# Fitting an antibody to a putative bacterial quinol monooxygenase

How does a binder satisfy a surface where charged, polar and greasy side chains lie close together? This site on a putative bacterial quinol monooxygenase is largely helical, with Lys73, Arg74 and Gln76 near Leu68, Leu70 and Val72. Covering hydrocarbon is generally favorable, but burying a polar group costs energy unless it finds a partner.

Target sequence: MSSDNQAITVLGQVRAKARHEADVRAGLQALIEPARLESGCISYEMFEDVEHTGSFYFVEEWESQSALHLHVKRLQPHMNKILPMLSQQLQISVIRPPE

Starting antibody Fv: VH: QVQLKESGPGLVAPSQSLSITCTVSGFSITDYDANWVRQPPEKGLEWLGMIEIDGSIAYNSALKSRLSITKDNSKSQVFLKMNSLQTDDTARYYCAMYHYDYLTVYWGQGTLVTVSA VL: NIMMTQSPSSLAVSAGEKVTMSCKSSQSLYLLVYKKNDFAWYQQKPGQSPKLLIYWASNRASGVPDRFTGSGSGTDFTLTINSVQTEDLAVYYCHQDLDGVTFGGGTKLEIK

This is the structural model for those sequences.
């Protein structure tokens, strides 16, 4: 495990079911500004695949493990509402620069 | 050595306020969510509220109007105030420190508060 | 507002017997980022403060004997004591801290 004070990057991939693309997009977009205002958020960016409507990507950076801890707890209820509209299991990775 | 010590009034008259201080030694409280939990005699555990690492506060919704939680990181102290006590508020009141690693948690021994005329 | 429902509320067994108790949450406790359940079991022996027994639904806390096994995921969780000892007399509480904190109502374990 990395140091508690080392910056942490999170990569997410989210794919909406057909007929749910707009609802998923809106639900995910609503998370962005609140996340950016959280203590310890360095960046929080959302992208949509140009060739696959309803495929979304997140690139997040957090100052520390404690900052990510608070975000994870606050995020979960909102994601639980989105999960039934997803066509695939979420792909989430917590990553760091290679050694 | 890690210690959490709750300090409170022991006996409180109905309709009065309760103030309890949790004093922590042996670690820094800055990396912990600080929680208050009570247990009436012969009954289960009831969460009252917490003050999170970043100072954000959450309360048990049934009790929210009567509760105030604050902390002082420099003194390693967490404070609970509860207003308008009634006899069914008689309980042992605990502070508990939850680390962001999800596995480190420290509990105080609790302080008994009796609400009686 | 996550509700935690434990069953049974009490049970009595002889030393050496296997014990199973369950807990259901009103919402999934599976943290998507960590791929783990934000679920714990606490043990409270008479006259003592609660003690963390199991974290992440299935990991034994330091010093907890191998006879204690946590299992389950999402909304359904189980604590098993493989061969109950007399010192296991306690109330066992399930616990979530994903949205505030909620304890289950407790399962009182008595040794005949």
């Amino acid at each position: 495990m990395s140091s508690d004070n080392q910056a942490i990057t999170v990569l997410g991939q989210v794919r909406a079911k057909a007929r749910h693309e707009a609802d998923v997009r809106a639900g995910l977009q609503a998370l962005i500004e609140p996340a950016r205002l959280e203590s310890g958020c360095i960046s929080y960016e959302m992208f949509e695949d140009v060739e696959h409507t309803g495929s979304f990507y997140f690139v997040e950076e957090w100052e520390s493990q404690s900052a990510l801890h608070l975000h994870v707890k606050r995020l979960q209820p909102h994601m639980n509402k989105i999960l039934p509209m997803l066509s695939q299991q979420l792909q989430i990775s917590v990553i760091r620069p290679p050694e | 050595q890690v210690q959490l010590k709750e300090s409170g009034p022991g006996l409180v008259a109905p309709s009065q306020s309760l103030s309890i201080t949790c004093t922590v030694s042996g670690f820094s409280i800055t990396d912990y969510d600080a929680n208050w939990v009570r247990q009436p005699p012969e009954k289960g555990l009831e969460w009252l509220g917490m003050i999170e690492i970043d100072g954000s506060i959450a309360y048990n919704s049934a009790l929210k109007s009567r509760l105030s939680i604050t902390k002082d990181n420099s003194k390693s102290q967490v404070f609970l105030k509860m207003n308008s006590l009634q006899t069914d508020d008689t309980a042992r009141y605990y502070c508990a420190m939850y680390h962001y690693d999800y596995l480190t948690v420290y509990w105080g021994q609790g302080t008994l508060v009796t609400v009686s005329a | 507002n996550i509700m935690m429902t434990q069953s049974p509320s009490s049970l009595a067994v002889s030393a050496g017997e296997k014990v199973t108790m369950s807990c259901k949450s009103s919402q999934s406790l599976y943290l998507l980022v960590y791929k783990k359940n934000d679920f714990a079991w606490y043990q409270q022996k008479p006259g003592q403060s609660p003690k963390l027994l199991i974290y992440w639904a299935s990991n034994r806390a330091s010093g907890v004997p191998d006879r204690f096994t946590g299992s389950g995921s999402g909304t359904d969780f189980t604590l098993t004591i493989n061969s109950v000892q007399t010192e296991d007399l306690a109330v066992y509480y399930c616990h979530q801290d994903l949205d505030g904190v909620t304890f289950g109502g407790g399962t009182k374990l008595e040794i005949k």

Binder residues carry H: for the heavy chain or L: for the light, and target residues have no prefix. Numbering is sequential along each chain. All structures and outcomes are computed by prediction, not measured. Each step is compared with the baseline, the best design up to that point.

## Step 1: L:V33Y

What happens when a valine in CDR-L1 becomes tyrosine?

Result: The modelled interface improves, and this becomes the baseline. L:Val33 touches Val72 and Ile92. Tyrosine keeps both, reaches Val10, Leu68 and Leu75, and hydrogen-bonds to Glu60 and His71. It probably suits this spot because its ring covers hydrocarbon while its hydroxyl finds polar partners.

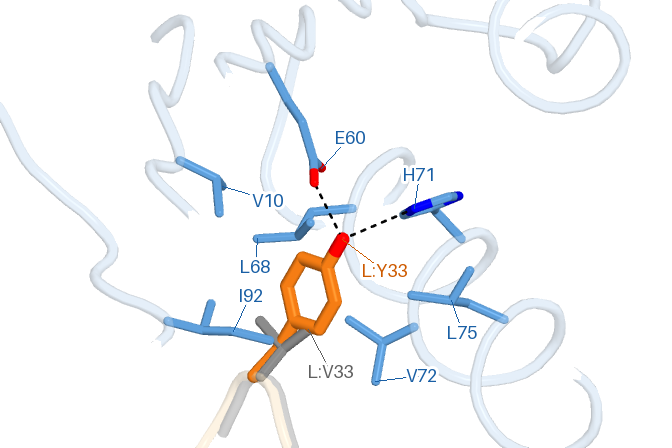
L:V33Y with Val10, Glu60, Leu68, His71, Val72, Leu75 and Ile92, showing the old side chain in gray, the new in orange and target residues in blue. Here and below, any dashes link polar atoms that lie close in one sampled model; a bond that most other predictions lack is treated as absent in the text.

## Step 2: H:Y98F, L:L32N and L:Y34F

How do one CDR-H3 and two CDR-L1 substitutions fare together?

Result: The design ranks better, and all three carry forward. L:Asn32 keeps leucine's backbone hydrogen bond to Gln76 and adds one through its side chain. L:Phe34 gives up tyrosine's bond to Gln65 but packs against Leu68 and His69 as well as Val72. Neither residue at H:98 makes steady contact, and H:Asp33 and H:Tyr102 release His69. This step alone cannot apportion the credit.

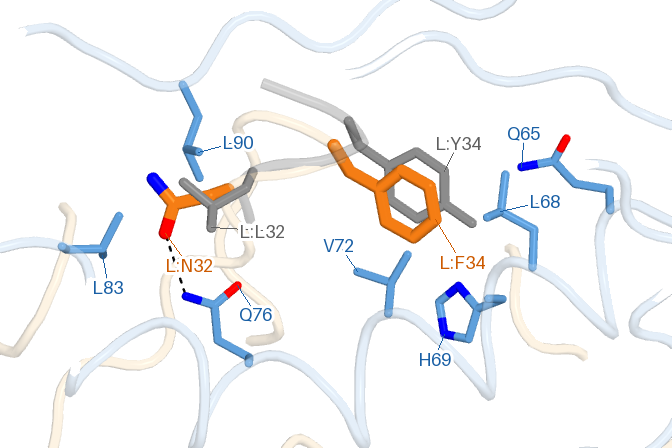
L:L32N and L:Y34F with Gln65, Leu68, His69, Val72, Gln76, Leu83 and Leu90.

## Step 3: H:T104K

What does a lysine do at this CDR-H3 position?

Result: Computed binding goes up, so the lysine stays. Neither it nor threonine touches the target consistently. H:His99 gains packing against Asp4 and a hydrogen bond to Ser66, while L:Leu31 loses contact with Lys73. The benefit may be indirect, and the contacts do not settle its cause.

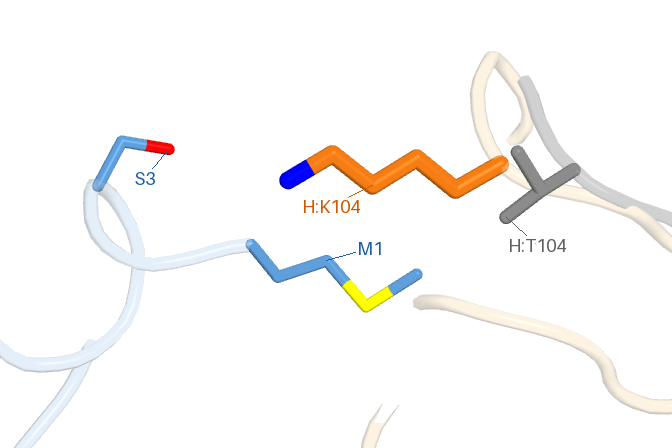
H:T104K with Met1 and Ser3.

## Step 4: L:F34N

What follows when a CDR-L1 ring becomes a small amide?

Result: The variant scores far below the baseline and is dropped. L:Phe34 lies against Leu68, His69 and Val72, whereas asparagine only grazes His69. The binder shifts, and L:Tyr33 and L:Asp38 form hydrogen bonds to His69. The ring's broad nonpolar face seems to help seat the loop.

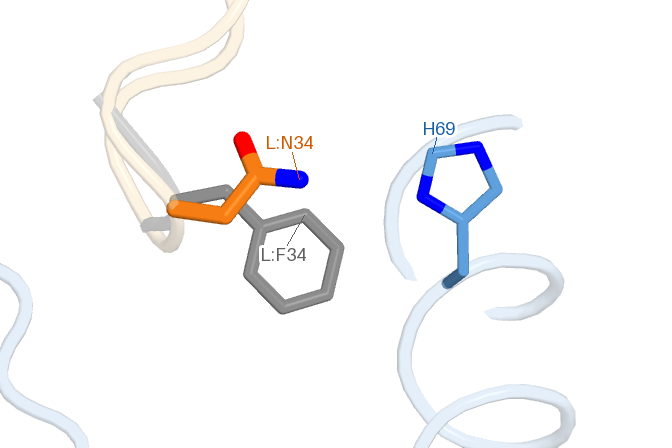
L:F34N with His69, the old binder superimposed on the new pose.

## Step 5: L:D97S

How does the design respond to serine for aspartate in CDR-L3?

Result: The ranking holds about level, and aspartate stays. Serine loses the salt bridge to Lys73 but preserves the backbone hydrogen bond to it. That charge pair appears to add little, perhaps because water competes for both partners.

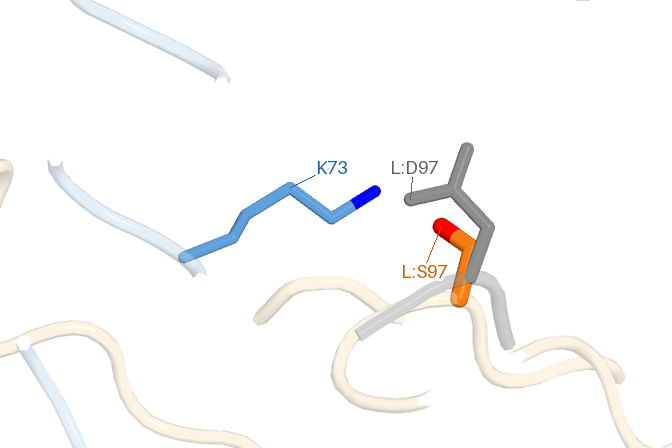
L:D97S with Lys73.

## Step 6: H:F27I, H:D54F and H:S56N

What comes of changing CDR-H1 once and CDR-H2 twice?

Result: The design ranks lower and is set aside. H:Phe54 packs against Ser39, Ala67 and Leu70 but lacks aspartate's salt bridge to Arg74. H:Asn56 loses serine's hydrogen bond to the same arginine, and H:27 makes no steady contact either way. Taking partners from Arg74 is a plausible cause, though no substitution is isolated.

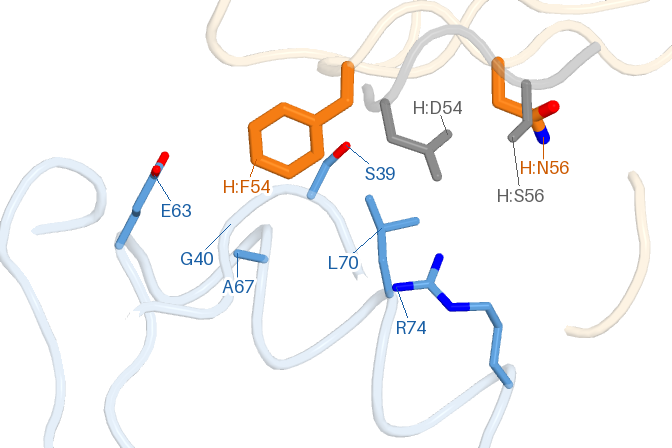
H:D54F and H:S56N with Ser39, Gly40, Glu63, Ala67, Leu70 and Arg74.

## Step 7: L:L98M

How does methionine compare with leucine in CDR-L3?

Result: Computed binding is essentially unchanged, and leucine remains. Leucine rests against Lys73, while methionine rests against Gln76. One modest contact apparently substitutes for another.

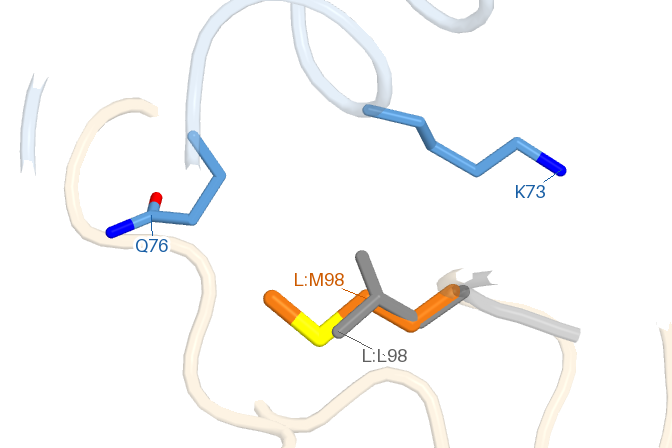
L:L98M with Lys73 and Gln76.

## Step 8: H:S56T, L:L31T and L:D97I

What do branched side chains do at these three loop positions?

Result: The modelled interface deteriorates sharply, and none is kept. H:Thr56 still hydrogen-bonds to Arg74. L:Thr31 retains leucine's contact with Gln76 but loses Val72, and L:Ile97 forfeits both the salt bridge and the backbone bond to Lys73, which pairs with H:Asp33 and H:Glu52 instead. Since that salt bridge was dispensable in step 5, the lost packing and backbone bond are likelier causes, though they cannot be separated.

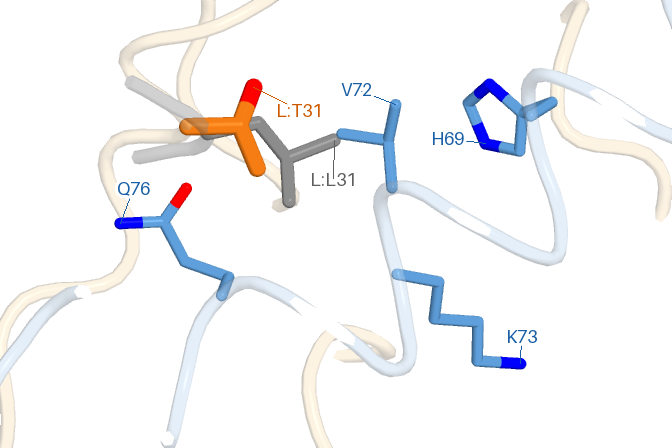
L:L31T with His69, Val72, Lys73 and Gln76.

## Step 9: H:G26A, H:K104N and L:D38Y

What is the joint effect of substitutions in CDR-H1, CDR-H3 and CDR-L1?

Result: This variant ranks far worse and is discarded. In the baseline, H:Gly26 and H:Lys104 have no steady target contacts, and L:Asp38 only brushes His69 and Lys73. The variant cannot be placed reliably on the target, so contacts cannot explain the drop.

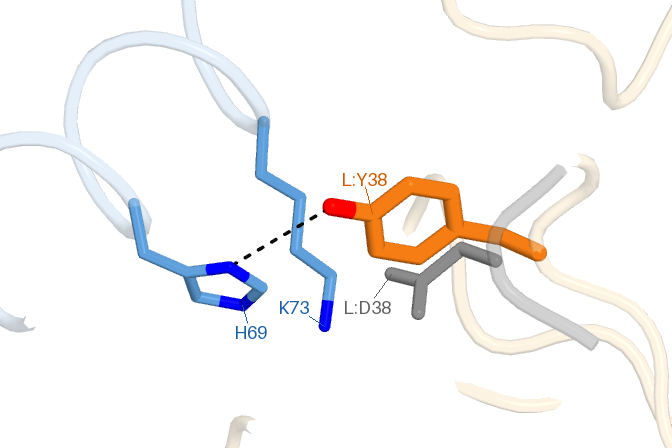
L:D38Y with His69 and Lys73.

## Step 10: H:D54Q

What happens when a CDR-H2 acid becomes a longer, neutral amide?

Result: Computed binding goes down steeply, so aspartate stays. Glutamine touches Ser39 and Leu70 but forms no salt bridge with Arg74, and H:Glu52 and H:Ser56 lose their bonds to that arginine too. H:Asp54 seems to hold a polar network together, consistent with step 6.

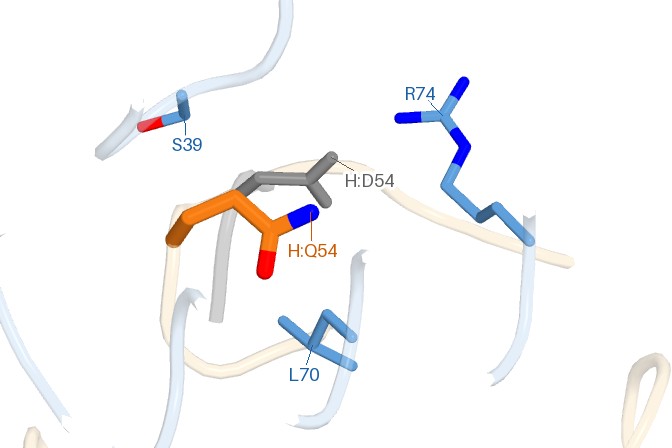
H:D54Q with Ser39, Leu70 and Arg74.

## Step 11: H:I53T

How does threonine fare in place of this CDR-H2 isoleucine?

Result: It scores about even with the baseline and is not adopted. Isoleucine packs against Ser66 and Leu70, which the smaller threonine hardly reaches. H:Glu52 picks up contact with Leu70, possibly compensating.

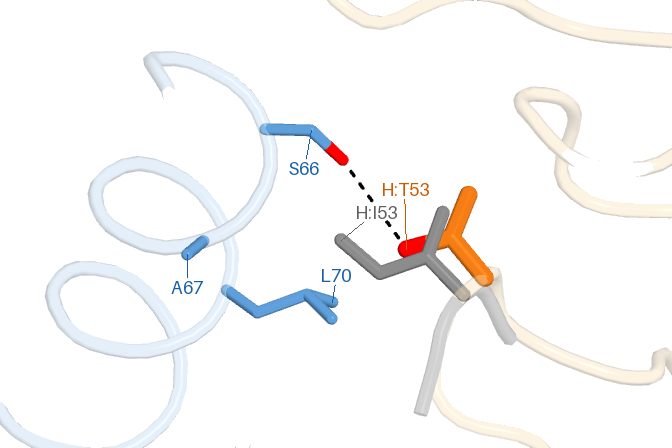
H:I53T with Ser66, Ala67 and Leu70.

## Step 12: H:H99K

What does exchanging histidine for lysine do in CDR-H3?

Result: The ranking barely moves, and histidine remains. Both pack against Asp4, but lysine trades the hydrogen bond to Ser66 for a salt bridge with Asp4. The two arrangements appear roughly equivalent.

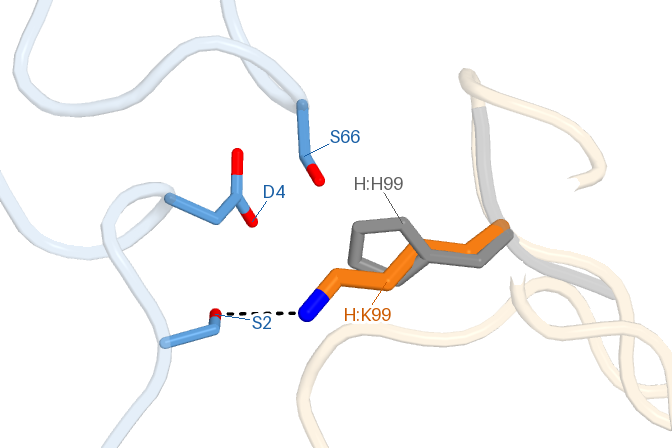
H:H99K with Ser2, Asp4 and Ser66.

## Step 13: L:N32L

What happens if this CDR-L1 position returns to leucine?

Result: The reversal ranks much lower and is dropped. Leucine keeps the backbone bond to Gln76 and the packing against Leu83, but its side chain cannot hydrogen-bond. This isolates one substitution from step 2 and suggests that asparagine's amide pairing with Gln76 matters.

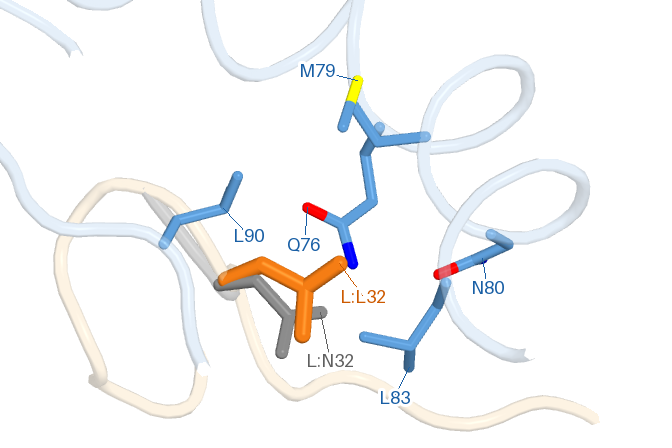
L:N32L with Gln76, Met79, Asn80, Leu83 and Leu90.

## Step 14: L:N32Y

And what about tyrosine at the same position?

Result: The design scores far below the baseline, so asparagine stays. Tyrosine packs against Gln76 and Leu83 but makes neither of asparagine's hydrogen bonds. L:Tyr30 gains a backbone bond to Gln76, as in step 13, without rescuing the design. A short polar side chain seems to fit better than bulk.

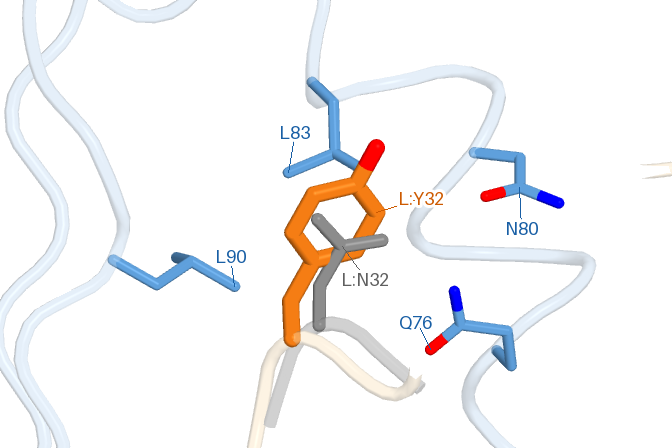
L:N32Y with Gln76, Asn80, Leu83 and Leu90.

## Step 15: L:L31M

How does methionine compare with leucine in CDR-L1?

Result: Computed binding goes down, and leucine is retained. Methionine keeps Val72 but touches His69 in place of Gln76, while H:His99 loses its contacts. Leucine's shape may better span Val72 and Gln76, which neither methionine nor the threonine of step 8 manages.

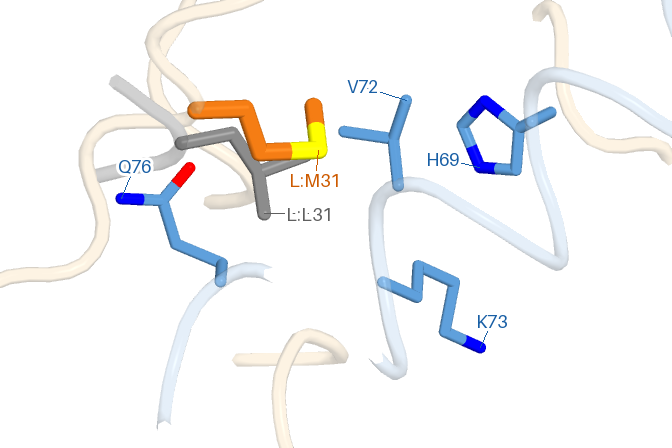
L:L31M with His69, Val72, Lys73 and Gln76.

## The resulting design

The best design overall comes from step 3 and carries L:V33Y, L:L32N, L:Y34F, H:Y98F and H:T104K. It ranks far better than the start, with a confidently predicted interface.

Final sequence: VH: QVQLKESGPGLVAPSQSLSITCTVSGFSITDYDANWVRQPPEKGLEWLGMIEIDGSIAYNSALKSRLSITKDNSKSQVFLKMNSLQTDDTARYYCAMFHYDYLKVYWGQGTLVTVSA VL: NIMMTQSPSSLAVSAGEKVTMSCKSSQSLYLNYFKKNDFAWYQQKPGQSPKLLIYWASNRASGVPDRFTGSGSGTDFTLTINSVQTEDLAVYYCHQDLDGVTFGGGTKLEIK

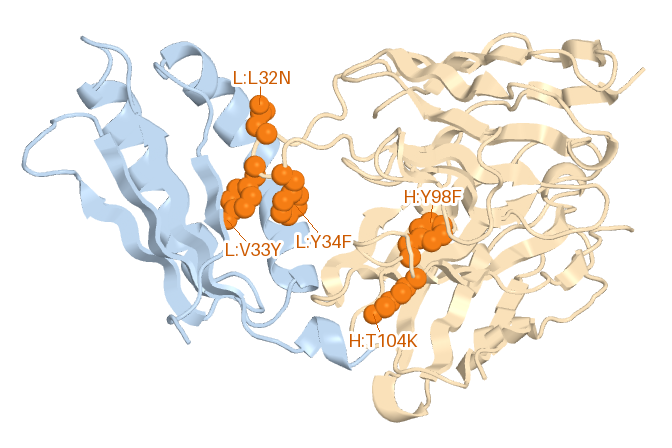
The whole final complex, with the target pale blue, the binder pale orange and side chains that differ from the start as orange spheres.

## What this target wants from a binder

The predictions favor a closely fitted CDR-L1: leucine at L:31 across Val72 and Gln76, asparagine at L:32 bonding to Gln76, tyrosine at L:33 joining a hydrophobic patch to Glu60, and an aromatic ring at L:34 over Leu68, His69 and Val72. In CDR-H2 they favor aspartate at H:54, meeting Arg74 alongside H:Glu52 and H:Ser56. Lysine at H:104 is preferred to threonine, for unclear reasons. H:Tyr100 also packs against the target, but its importance is untested.

There is latitude at H:53, H:99 and L:98, and L:97 tolerates a serine that preserves the backbone bond to Lys73. The predictions argue against neutralizing H:54, replacing the L:34 ring with a small polar group, putting leucine or tyrosine at L:32, or putting methionine at L:31.